A histidine with arginines gathered around it marks the binding site on SixA, a putative phosphohistidine phosphatase from Cyclobacteriaceae. The binder is a helical miniprotein of 87 residues. Nothing here is measured: the structures are predicted, and each effect comes from comparing how a model scores the interfaces.

Target sequence: MLYILRHGEAEMAFGAANDFNRSLTNRGIAQLERLVKILNQNMEHFDLILSSSAVRTEMTTQIVEKNANSKVEFKKELYEARPEKIMDLLLAVDDEVKSLLVIGHNPGVSTLTSTITGEPFINLNPGMLAKIELEVDSWKLLGQNTGNLLEILQ

Starting binder: MEKIKEILEKYGISEESAREHLELAKKARKELDEEAIRSIVRYLWEELSFVLIALGLEYMEPSKIKDAEEFRRVLNEAIEVLERELQ

The predicted pose of the binder on its target:
């Protein structure tokens, strides 16, 4: 099972050193807290969470992780990653991982979702999670049209 | 006008949300150093990239922008186009 999450709504960073340090807004935190309630109600769990290391994705991960005994890895490579780079990381995931959550940024996470599922015009708004059932039995076989979009949680 | 409404619907972005992003970018632009400009462009790209691409603004992708002067020109053009389309 693959889950793709776009971080919650983030502030425009005025005077911050760069885009990397933008924090979640109060609305972004509320989006993610609502998502966590849904994940709890559905008994969703993750063996591994791969997250961008930006502040907004780190904060998103901390909120979502509250609910799980998940292994968490922060990857700077996921910061503003093109979908091809995200895919490269997914192809390298150990097959012992049965449920994977990826937390990243648009447009990369939305394009990746479209590519894997074959669904055109996917746009993940802040705090949206795509739940994908894989049609392949190994992460190294992941690619175009190799997963079914089951739902988008928000 | 009708074109952007169709684009927004296709990508599940409300017209109100698009206007909100535009107004945030315009407000942020007024407080300008180079890093603020770069951050605004990255913000708009992250929020509206599919819309911007459909409007012919794919050159706004931050990796394609070479320097601070170009970031400023791209930001101003994006704001002008969005204002016109969202009227």

At the start, the binder's third helix lies across the site, with its Glu46 reaching the target's His7, Arg22, Arg56 and His105. Each step makes one or two replacements in the template, the best binder so far.

What happens with I40H and E47A together? In the binder's third helix, Ile40 rests against the target's Met12, and Glu47 forms a salt bridge with the target's Arg6.

Result: The variant is predicted to bind far worse, and the template stays. The model cannot place it reliably, so its contacts are unknown. Losing a charge pair while making a hydrophobic position polar could explain this, but neither replacement can be blamed alone.

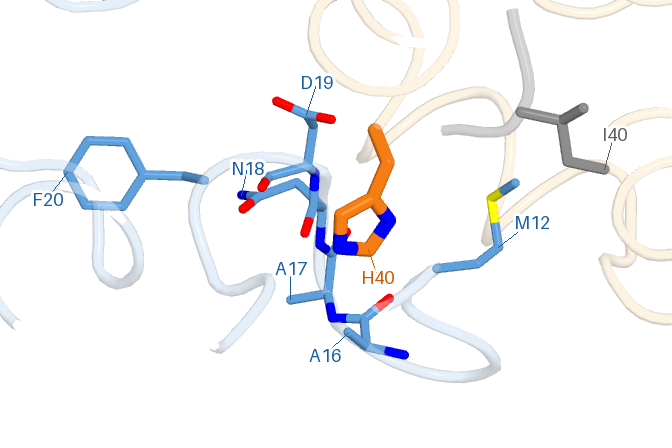
I40H, laid onto the earlier design's pose near target Met12 and Ala16 to Phe20, with the old side chain gray, the new one orange and the target's residues blue. Only one of the repeated predictions is pictured each time, with dashes for its possible hydrogen bonds; the description keeps to bonds found in a majority of the models.

How do K10Y and S39K fare? Lys10, in the first helix, leans on target Phe121. Ser39, in the third, only grazes target Met12, Ala13, Asn18 and Asp19.

Result: By the model, this pair is less likely to bind, and it is dropped. Tyr10 still meets Phe121, while Lys39 lies against target Ala13, Ala17 and Asn18 and hydrogen-bonds to the backbone of Ala16 and Ala17. Binder Tyr43 gains target Arg22, but Ile40 loses Met12. Either larger side chain may shift the fit, and the added contacts do not make up for it.

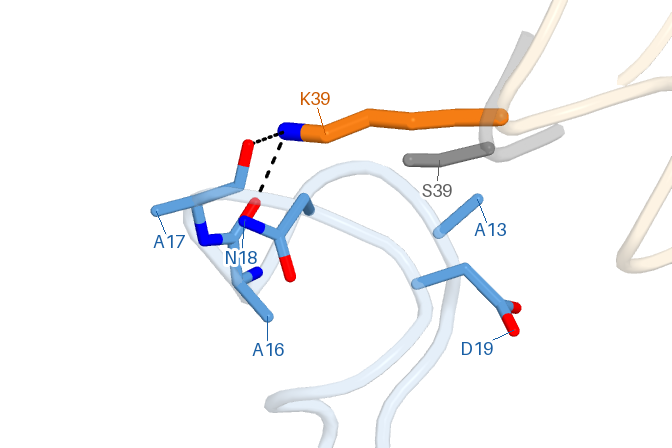
S39K beside target Ala13, Ala16, Ala17, Asn18 and Asp19.

What about R42A with Y43F, both in the third helix? Arg42 touches target Asp19 and forms a salt bridge with target Glu80, while Tyr43 sits against target Met12.

Result: The variant is level with the template by the score and is not kept. Ala42 retains only Asp19, and Phe43 stays on Met12. Elsewhere in the binder, Leu24 reaches target Phe14, Ser63 hydrogen-bonds to Glu80 and Glu46 pairs with target Arg6, although Glu46 loses its hydrogen bond to His105 and Ile40 leaves Met12. The arginine's salt bridge and the tyrosine's hydroxyl both seem dispensable, perhaps because other contacts compensate.

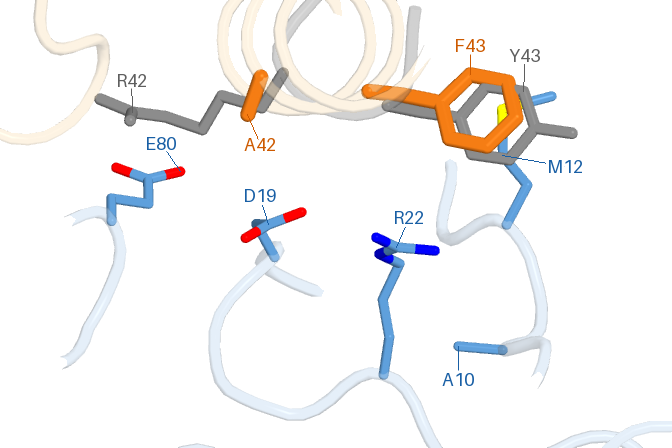
R42A and Y43F with target Met12, Asp19, Arg22 and Glu80.

Where do K10F and A25N lead? Lys10 lies on target Phe121, and Ala25, in the second helix, has no lasting contact with the target.

Result: The variant is inferior by the score, so the template holds. Phe10 touches Phe121, and Asn25 stays clear of the target. Binder Leu24 and Lys27 gain target Phe14 and Ala36 gains Gly15, while the binder's contacts with Met12 through Ile40, Pro107 through Trp45 and His105 through a Glu46 hydrogen bond are lost. An aromatic ring at position 10 has now appeared in two poorer variants and may seat the binder less well, though each carries a second replacement.

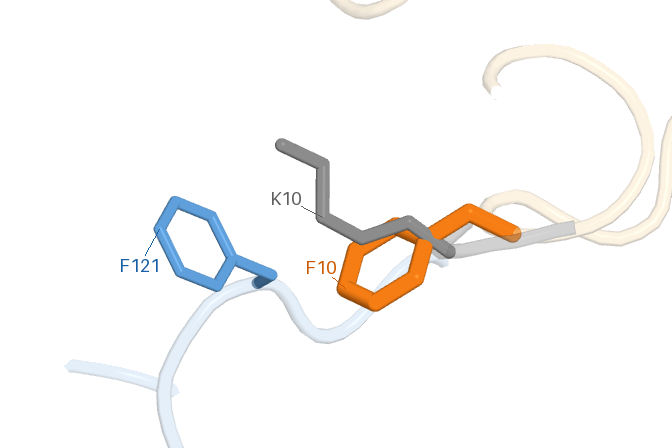
K10F next to target Phe121.

What comes of A28L plus Y43H? Ala28, in the second helix, just brushes target Phe14, and Tyr43 lies against target Met12.

Result: Predicted binding is about the same, and neither replacement is carried forward. Leu28 reaches both Met12 and Phe14, and His43 keeps the contact with Met12. Position 43 appears to accept several kinds of ring, although a gain from the leucine could be hiding a cost from the histidine.

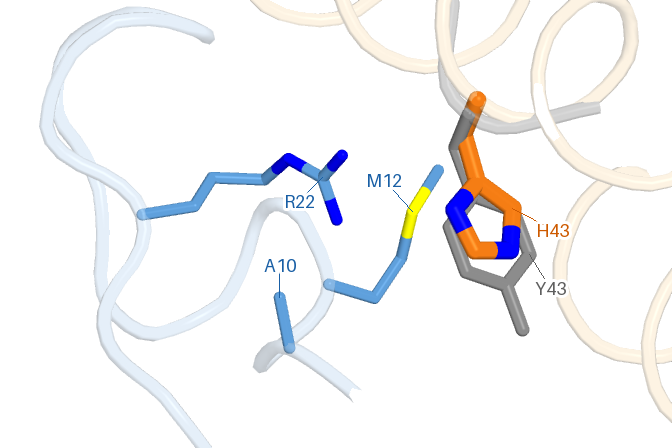
Y43H near target Ala10, Met12 and Arg22.

What does R42H do alone? The template's Arg42 contacts target Asp19 and pairs its charge with target Glu80.

Result: The model finds this variant about as likely to bind as the template, which remains in place. His42 touches both acidic residues and makes a hydrogen bond to Glu80 where the salt bridge was. As with alanine here, the outcome suggests that a full positive charge is unnecessary.

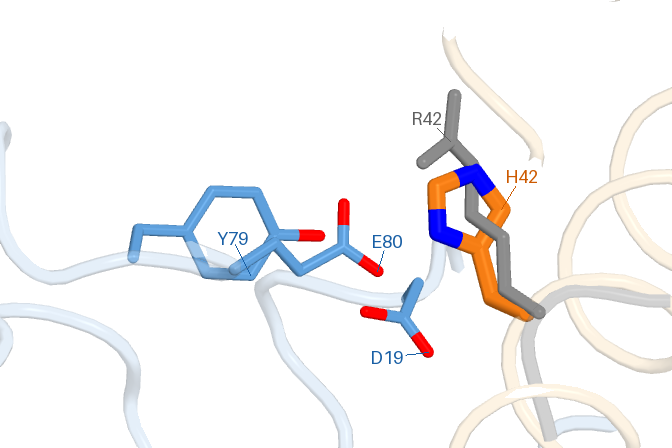
R42H among target Asp19, Tyr79 and Glu80.

How does the interface respond to F50H? Phe50, in the third helix, nestles against target Pro107, Ser110 and Asn123.

Result: Binding is predicted to be worse, and Phe50 stays. His50 keeps Pro107 and hydrogen-bonds to target Thr111 but gives up Ser110 and Asn123. Binder Glu46 also trades its hydrogen bond to His105 for a salt bridge with Arg6. This patch probably prefers a broad nonpolar ring, whose packing a new hydrogen bond does not replace.

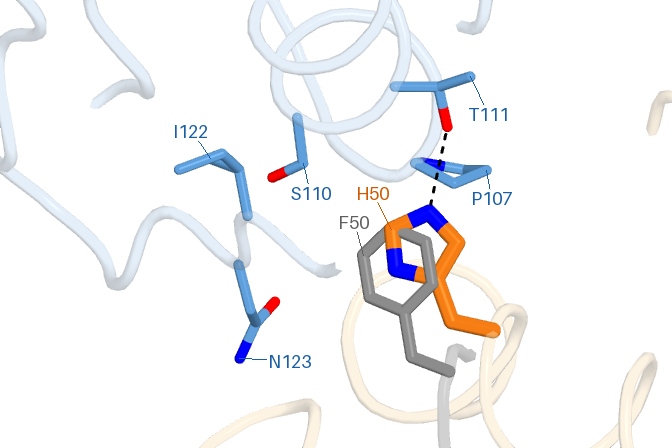
F50H with target Pro107, Ser110, Thr111 and Asn123.

What if A36L accompanies R42H? Ala36, in the third helix, makes no consistent contact with the target, while Arg42 meets target Asp19 and Glu80.

Result: This variant is superior by the score and becomes the template. Leu36 reaches target Phe14, and His42 again touches Asp19 and hydrogen-bonds to Glu80. Because R42H alone makes no clear difference, the gain points to the leucine, which likely covers part of the hydrophobic Phe14 ring. The gain comes even though binder Lys64 nears the similarly charged target Arg82 and Glu46 loses its hydrogen bond to His105.

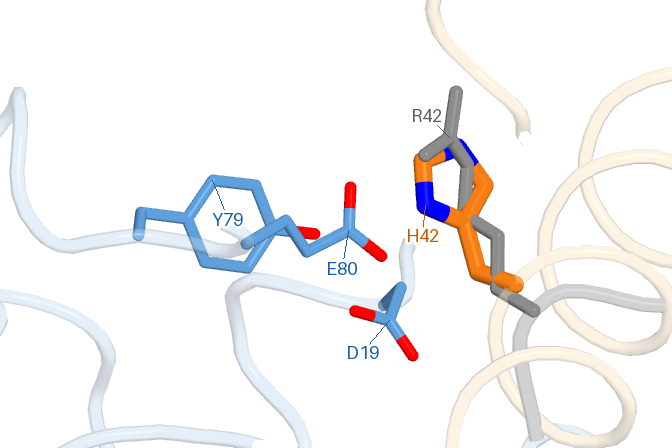
R42H beside target Asp19, Tyr79 and Glu80.

What is the effect of S63K? Ser63 sits in a binder loop and makes only glancing contact with target Arg82.

Result: The model rates the variant more likely to bind, so Lys63 joins the template. It lies along target Glu80 and hydrogen-bonds to that residue's backbone, while binder Glu46 gains a salt bridge with target Arg6. The lysine's reach probably helps anchor the loop at the edge of the site, even without a salt bridge of its own.

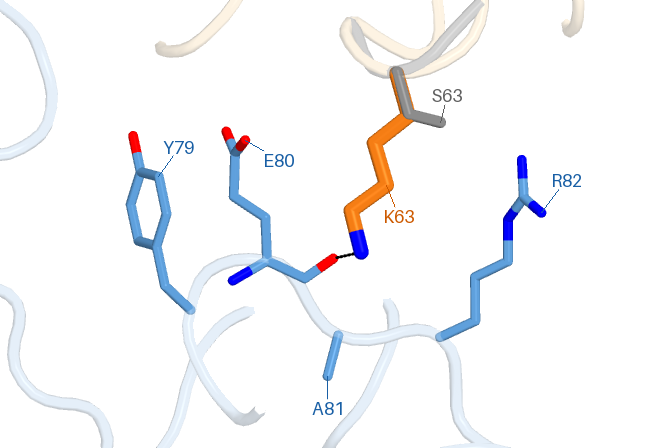
S63K alongside target Tyr79, Glu80, Ala81 and Arg82.

How do L8M and A18V compare with this template? Leu8 is in the first helix and Ala18 in the second, and neither is in regular contact with the target.

Result: The pair is predicted to bind better, and both replacements are kept. Met8 and Val18 also stay off the target, so the contacts do not explain the gain. Altered packing within the binder is one possibility, and the credit cannot be divided between them.

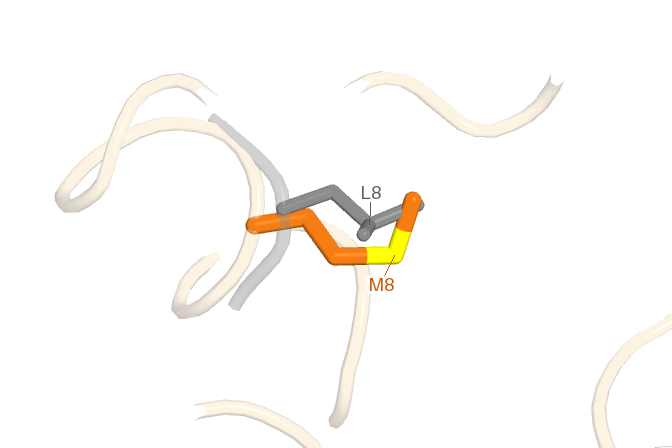
L8M, with no target residue close enough to be drawn.

What follows from K27A with I40V? Lys27, in the second helix, rests on target Phe14, and Ile40 by now only skims target Ala13 and Phe14.

Result: The score shows no real change, and the template is retained. Ala27 still touches Phe14, Val40 remains at the fringe, and binder Leu24 loses target Met12. The length and charge of Lys27 seem to add little, as far as a double replacement can show.

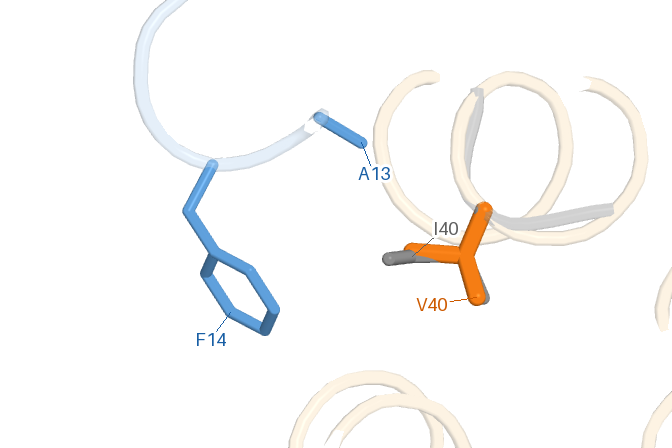
I40V near target Ala13 and Phe14.

And I40V by itself? The template's Ile40 lies at the margin of target Ala13 and Phe14.

Result: Predicted binding is essentially unchanged, so Ile40 stays. Val40 settles against Phe14, and either branched, nonpolar side chain appears to serve here.

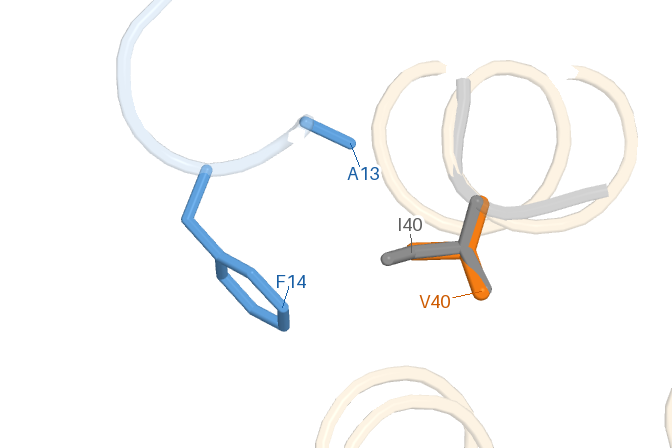
The single replacement I40V with target Ala13 and Phe14.

What does K10A do? It shortens the first-helix lysine that lies against target Phe121.

Result: By the model, the variant is neither more nor less likely to bind, and it is set aside. Ala10 still contacts Phe121. The useful contact may lie close to the helix backbone, which would fit the lack of benefit from tyrosine or phenylalanine here.

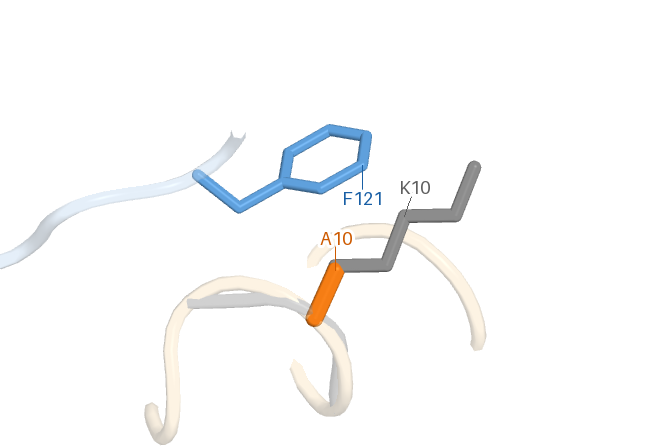
K10A beside target Phe121.

How do E2S and A54G turn out? Glu2 lies in the loop at the binder's N-terminus and Ala54 in the third helix, both without a persistent target contact.

Result: The variant is superior by the score and takes over as the template. Neither new residue engages the target, but binder Glu46 gains a hydrogen bond to the backbone of target Asn106. A small adjustment in how the third helix sits may be responsible, though neither replacement is tested alone.

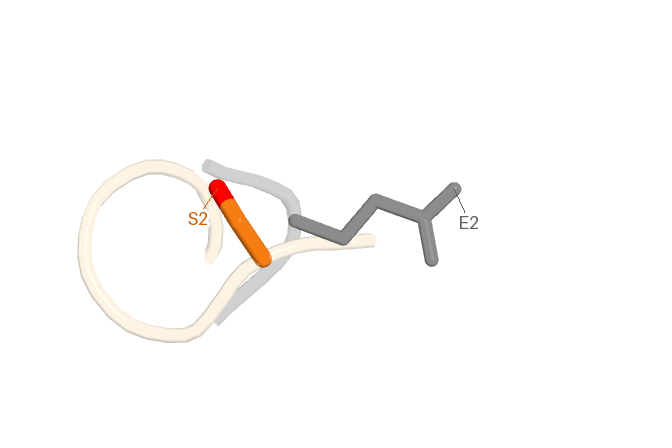
E2S, with no target residue near enough to be drawn.

What about combining K10A and S39G? Lys10 contacts target Phe121, and Ser39 lightly brushes target Ala13, Ala17, Asn18 and Asp19.

Result: The model expects much the same binding, and the pair is not adopted. Ala10 keeps Phe121, while Gly39 makes only a faint contact with Ala13. The serine apparently contributes little to the interface.

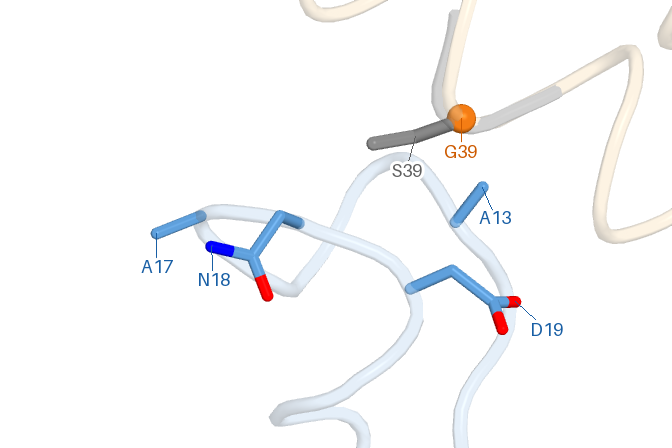
S39G near target Ala13, Ala17, Asn18 and Asp19.

What does K10A do alongside I40V? Lys10 again rests on target Phe121, and in this template Ile40 has no stable contact with the target.

Result: The two designs are on a par by the score, and the template stands. Ala10 touches Phe121 and Val40 touches target Phe14, in keeping with the tolerance each replacement shows separately.

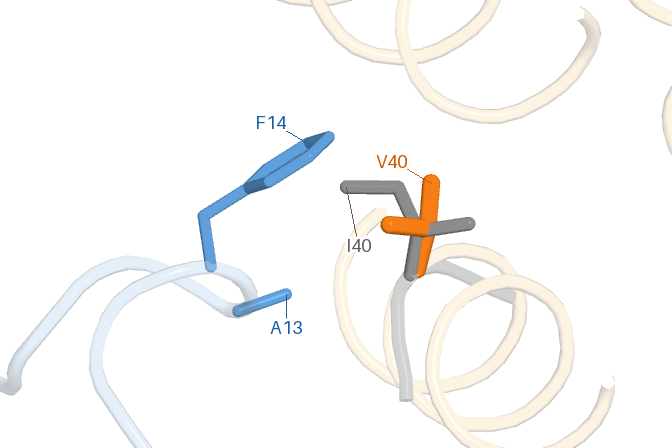
I40V shown with target Ala13 and Phe14.

The best design overall is the template produced by the E2S and A54G step. It carries E2S, L8M, A18V, A36L, R42H, A54G and S63K, has a confidently modelled interface, and is predicted to bind far better than the starting binder.

Final binder: MSKIKEIMEKYGISEESVREHLELAKKARKELDEELIRSIVHYLWEELSFVLIGLGLEYMEPKKIKDAEEFRRVLNEAIEVLERELQ

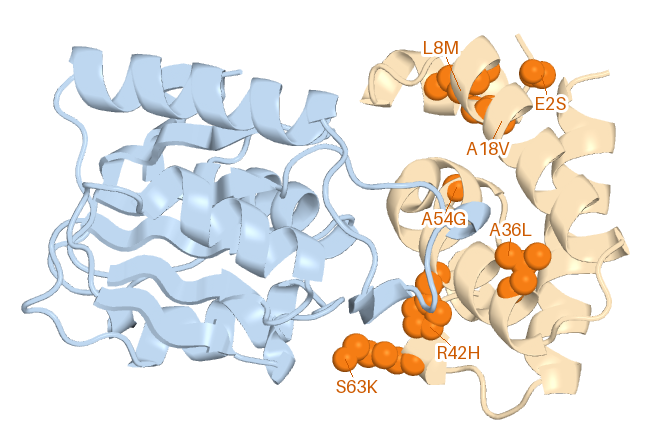
The whole final complex, with the target pale blue, the binder pale orange and the side chains that differ from the start as orange spheres.

What, then, does this target want from a binder? The predictions favor acidic side chains at its positively charged center. Binder Glu46 pairs with target Arg6, Arg22 and Arg56 and contacts His7, His105 and Asn106, while Glu47 also pairs with Arg6. Glu46 is never replaced, so its importance is inferred from its contacts.

Around that center, the predictions favor hydrophobic packing: Phe50 against target Pro107, Ser110 and Asn123, Leu36 against target Phe14, and a ring at binder position 43 against target Met12. Binder Trp45 on Pro107, Tyr11 on Phe121 and Asn123, and the salt bridge from Glu61 to Arg82 also appear in the final interface, though no step tests them. Near target Glu80, a lysine at binder position 63 is favored, while position 42 needs no charge. Position 10 can be lysine or alanine, and position 40 isoleucine or valine.

The predictions argue against histidine in place of Phe50, and most strongly against combining a histidine at position 40 with the loss of Glu47. Aromatic residues at position 10, lysine at 39 and asparagine at 25 also call for caution, although each appears only in a double replacement.